# Editing a minibinder against an ESAT-6-like protein

The target is an ESAT-6-like protein: MSFEVDAERVQSAATATAGTSRNLVSESDTMLRNLLALQECWRGSAAQNFQAVINQWESAQKQLMESLNSIHGALNTAARQYSEVEAANSRLFAP

The starting minibinder is: SGVKQLALDLVEEAREKVGGKRGEILNSARREVESLPDDDRMSPVQRKMAEIIIALARLILANA

The two are predicted to dock like this:
Amino acid sequence: MSFEVDAERVQSAATATAGTSRNLVSESDTMLRNLLALQECWRGSAAQNFQAVINQWESAQKQLMESLNSIHGALNTAARQYSEVEAANSRLFAP
Amino acid sequence: SGVKQLALDLVEEAREKVGGKRGEILNSARREVESLPDDDRMSPVQRKMAEIIIALARLILANA
């Protein structure tokens, strides 16, 4: 296996993870908007309990985004490192 | 048995009893739970999301 193949696999994983992350964030945003739109339909203690659900979802969504951003950064760093090694190797053997 | 299956069961029960905007949020909740890994592969954040969906479904059922 060549270093070039490994770098492309890392870059493909980073790209796929970025796409998956956008979908996860988009779905969680849609759920938050639906929760907020339903907020006025509750009364009494049910409204308080529903507000707690909204608050917990917002917190979980922020934690999810932070986790995904950290993974994206690590994958992009690895992909760049592999590409730099492959470029250095090509210069050694070509000109 | 696990938190993912409990969330699915409760969302489906609630969906059978409500429509309209409550039904729309339960459709979103079902999609979210279906995208989660099984319990032994869930991250802490994903488990928390499943638990929030359980709480939502129970709230809707109690007020249906």

All structures and binding changes here are computed predictions, and none has been checked by experiment.

## 1. L59M/N63I

On binder helix 3, L59 rests against target W42, A46, N49 and F50, and binder N63 also meets target W42. With L59M/N63I, the binder's predicted hold loosens sharply. The variant cannot be placed reliably on the target, so contacts offer no explanation, and neither edit can be blamed alone. The start remains the working design.

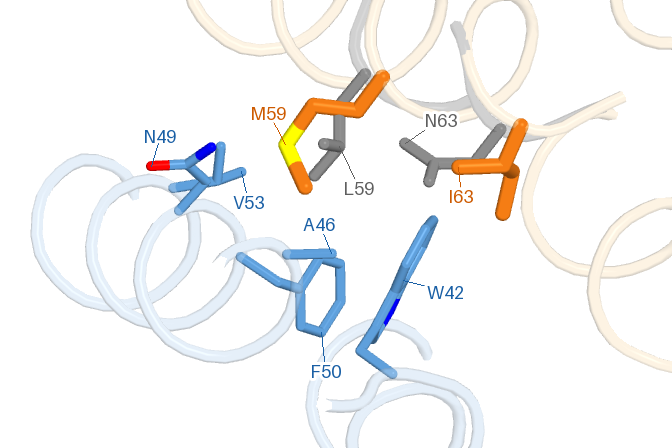
L59M/N63I near target W42, A46, N49 and F50, with old side chains gray, new ones orange and target residues blue. Only one of the repeated predictions is pictured each time, with dashes for its possible hydrogen bonds; the text follows the consensus of the predictions, so the two can differ.

## 2. I52L/L59M

This trial pairs L59M with an edit to helix 3's I52, which touches target Q56 and W57. The variant shows reduced predicted binding and is dropped. L52 keeps the same partners, but M59 loses target W42 and A46, and binder R31 loses its salt bridge to target E27. Methionine may fill the aromatic patch less well than branched leucine, though its effect is not isolated.

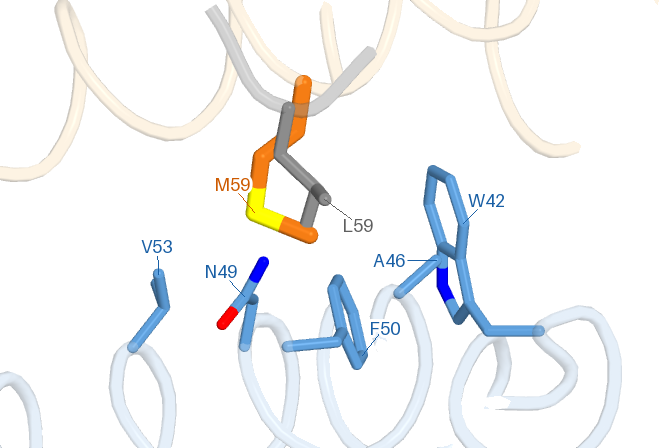
L59M beside target W42, A46, N49 and F50.

## 3. I52M

Binder I52 now changes alone, beside target Q56 and W57. With I52M installed, the binder is expected to be far inferior, so I52 stays. No dependable bound structure emerges to show why; perhaps the site needs a more rigid, branched side chain.

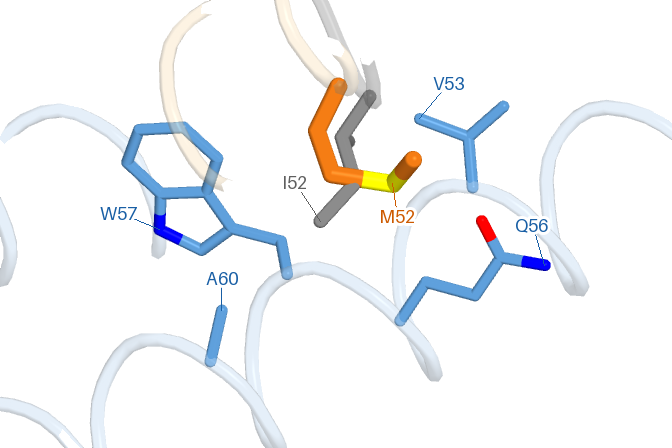
I52M among target V53, Q56, W57 and A60.

## 4. L56G/L59N

Binder L56 lies against target L35, F50 and V53, one turn from L59 and its aromatic partners. The predicted binding outlook for L56G/L59N is strongly negative, and both leucines stay. The bound arrangement is uncertain, but removing one side chain and making the other polar probably strips away hydrophobic packing. Glycine may also weaken helix 3.

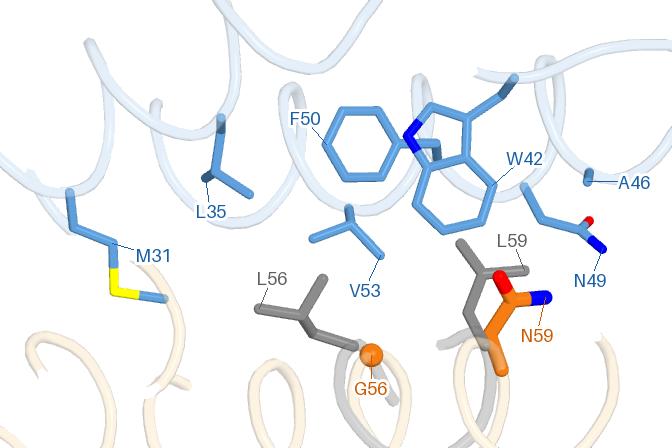
L56G/L59N laid onto the earlier design's pose, near target L35, W42, F50 and V53.

## 5. M49I/I60V

On helix 3, M49 reaches target W57, A60 and L64, while binder I60 touches target W42. Following M49I/I60V, the target is predicted to be bound far worse than by the working design, which is retained. There is no trustworthy pose to inspect. Both edits shorten a side chain's reach, so either might leave a gap.

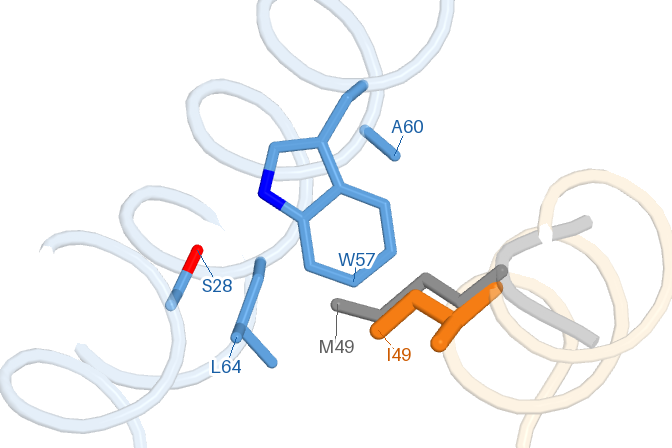
M49I near target S28, W57, A60 and L64.

## 6. E32V

E32, a charged residue on binder helix 2, lies against target W57. The binder bearing E32V is predicted to outperform the working design by a wide margin. V32 touches target E27 and M31 as well as W57. Binder R31 adds packing against target E27, and binder S35 and L36 reach target L24, although binder L59 loses target A46.

Valine likely suits the nonpolar methionine and tryptophan surface, and it removes a negative charge near target E27. E32V enters the working design.

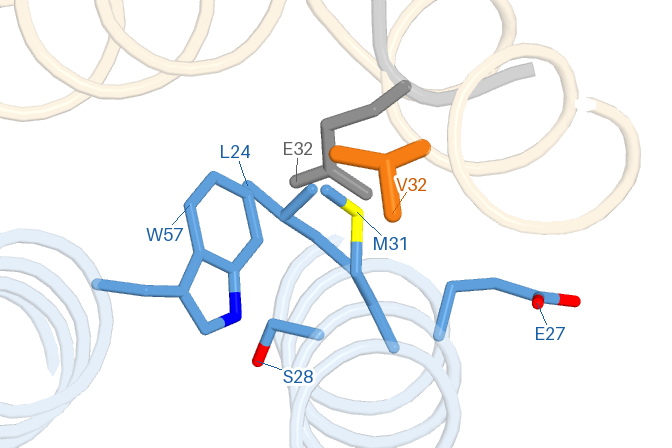
E32V among target L24, E27, M31 and W57.

## 7. L59Y

Binder L59 now contacts target W42, N49 and F50. With L59Y, the modelled grip loosens, and the edit is dropped. Y59 keeps only target N49; binder I60 and N63 lose target W42, and binder L56 loses target V53. The bulky ring may push this end of helix 3 away.

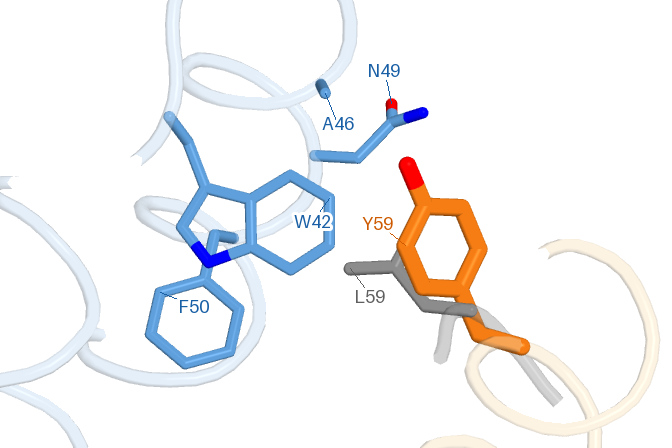
L59Y beside target W42, A46, N49 and F50.

## 8. Q5R/M49I

Q5 on binder helix 1 has no lasting target contact, while M49 now touches target W57 and L64. The Q5R/M49I variant shows weaker computed binding and is set aside. R5 stays out of contact and I49 loses target L64, though binder I25 gains target M31. Isoleucine may lack methionine's reach, consistent with trial 5, but neither trial isolates M49I.

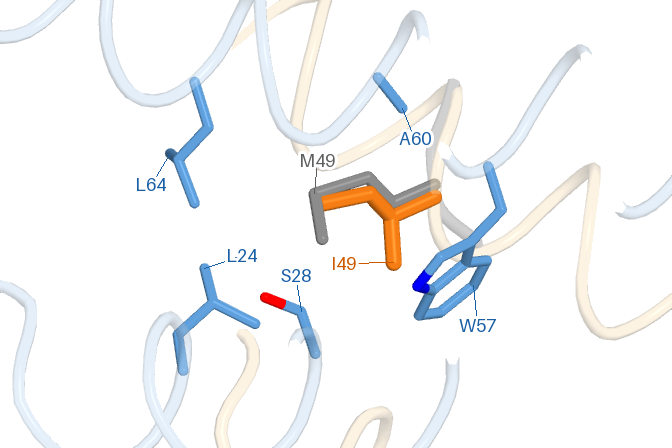
M49I near target L24, W57, A60 and L64.

## 9. E24I/I25L

On binder helix 2, E24 grazes target N34, and I25 sits against target N34, L35, L38 and F50. With E24I/I25L installed, the binder is predicted to be superior, and both edits join the working design. The partners are unchanged, so contacts do not explain the gain. Leucine may fit more snugly or favor the helix, but the credit cannot be divided.

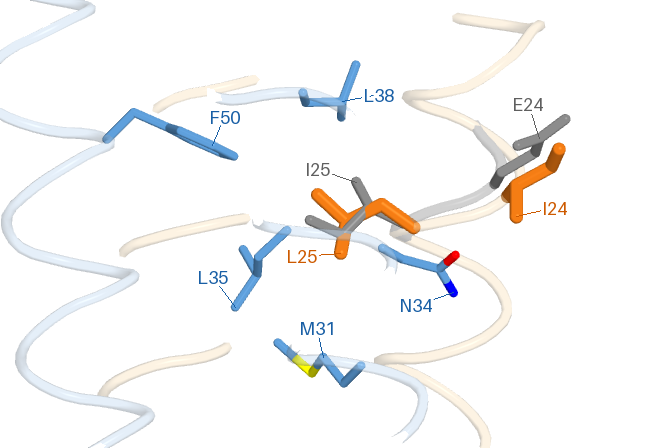
E24I/I25L beside target N34, L35, L38 and F50.

## 10. V45T

V45 on binder helix 3 meets target A60, Q63 and L64. The computed outlook for T at this position is about neutral, and V45 stays. T45 keeps target Q63 and L64 but loses A60. Threonine resembles valine in shape, and this end of the interface may accommodate its hydroxyl.

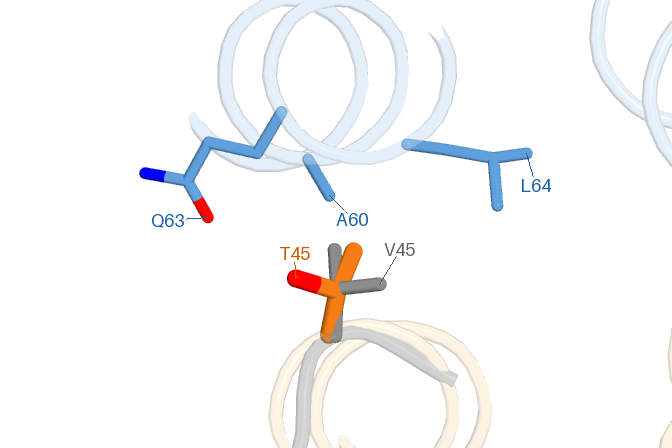
V45T facing target A60, Q63 and L64.

## 11. R22P

R22 on binder helix 2 leans on target L38 and W42. Following R22P, the target is expected to be bound about as well as before, and the edit is not kept. P22 retains only target L38, suggesting that arginine's contact with the tryptophan is dispensable. Proline may be tolerated because it falls early in the helix.

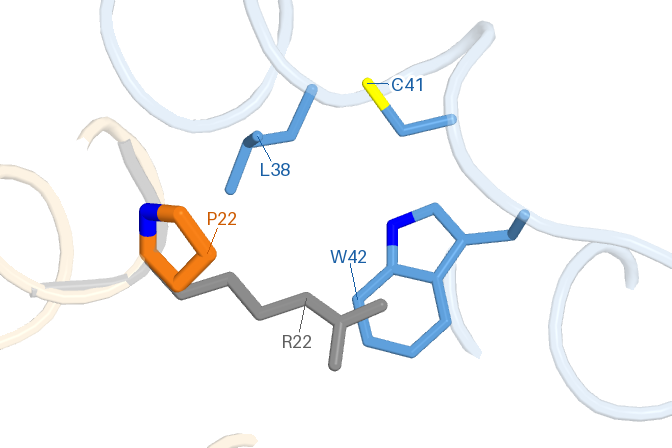
R22P near target L38, C41 and W42.

## 12. S28L/A29L

Binder S28 and A29, on helix 2, both touch target M31, and the serine hydrogen-bonds to its backbone. The binder bearing S28L/A29L falls far below the working design in predicted binding and is discarded. Its placement is unresolved. Leucine cannot supply the serine's hydrogen bond, and the larger side chains may crowd closely packed helices.

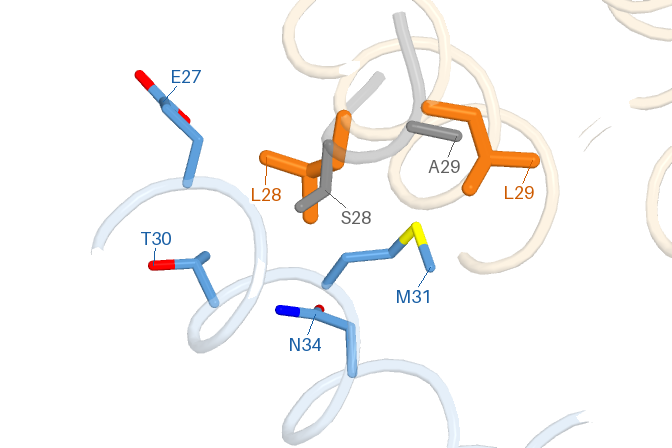
S28L/A29L beside target E27, T30, M31 and N34.

## 13. V11I

V11 on binder helix 1 makes no consistent contact with the target. With V11I, the predicted hold is essentially unchanged, so V11 stays. I11 also sits off the interface, which probably explains the tolerance, although binder Q46 loses its contact with target L24.

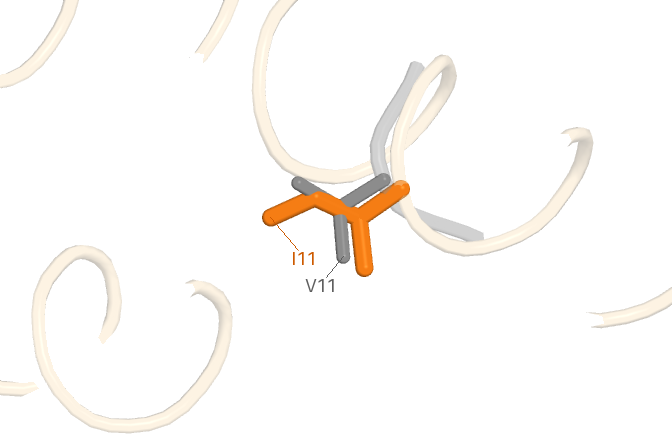
V11I, with no target residue close enough to draw.

## 14. I53M

I53 on binder helix 3 nestles against target M31 and W57. The I53M variant shows similar predicted binding and is not adopted. M53 keeps both partners. Binder S28 trades its contacts with target M31 for a hydrogen bond to target N34, binder L25 gains target M31, and binder R22 loses target L38. These shifts may roughly cancel.

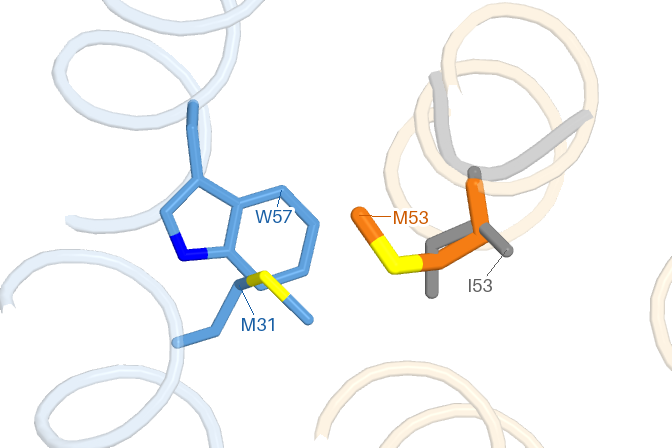
I53M against target M31 and W57.

## 15. I24M

Binder I24 only brushes target N34. With I24M installed, the binder is expected to be about equivalent, and I24 stays. M24 makes the same glancing contact, so this position probably contributes little direct packing.

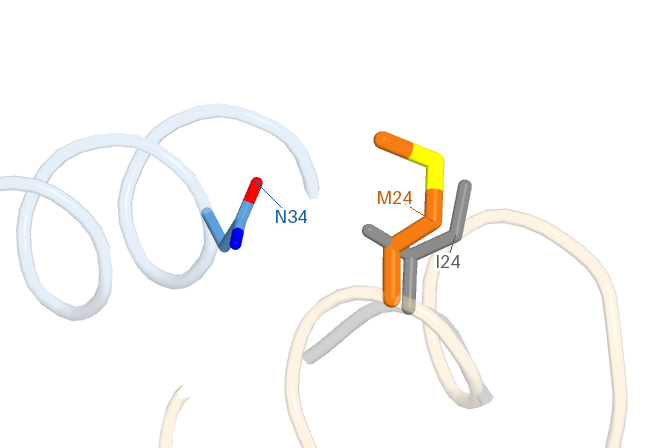
I24M beside target N34.

## 16. R22F/L25Y

Binder R22 touches target L38 and W42, while binder L25 contacts target N34, L35, L38 and F50. The predicted outlook for R22F/L25Y is strongly negative, and the pair is dropped. F22 keeps arginine's partners, but Y25 loses target L35 and F50, and binder K21 loses target L38. Tyrosine may be too large or polar for this recess, though R22F could contribute.

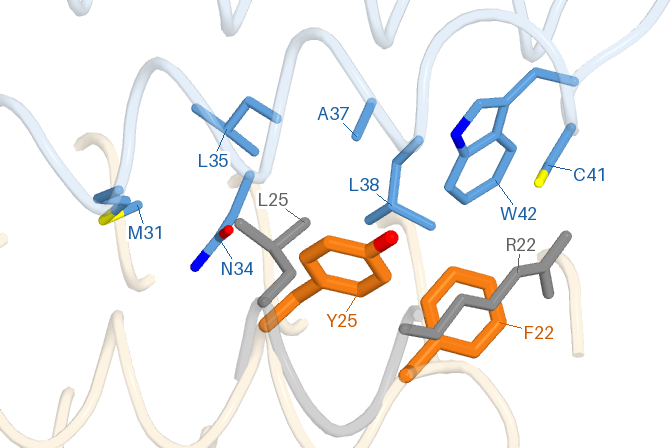
R22F/L25Y near target N34, L35, L38 and W42.

## The final design

The best design carries E24I/I25L/E32V. It is predicted to bind far better than the start, with a confidently modelled interface.

Its sequence is: SGVKQLALDLVEEAREKVGGKRGILLNSARRVVESLPDDDRMSPVQRKMAEIIIALARLILANA

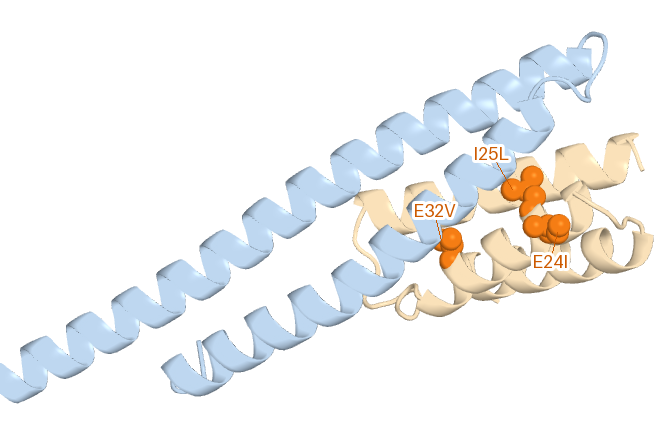
The final complex, with the target pale blue, the binder pale orange and side chains that differ from the start as orange spheres.

The predictions favor a closely fitted, largely nonpolar face on binder helices 2 and 3. The clearest preference is at binder position 32, for compact valine over glutamate beside target E27, M31 and W57. Helix 2 also does best with L25 against target L35, L38 and F50 (a gain seen together with I24), and with small residues at 28 and 29 facing target M31.

On helix 3, they favor long M49 reaching target W57 and L64, branched I52 beside target Q56 and W57, and binder L56, L59 and I60 covering the patch around target W42 and F50. Several of these preferences rest on paired edits. Binder positions 11, 22, 24, 45 and 53 tolerate the single edits tried without predicted gain.

The predictions argue against methionine at 52 and tyrosine at 59 and, less directly, against bulk at 25, 28 and 29 or shrinking the hydrophobic side chains of helix 3.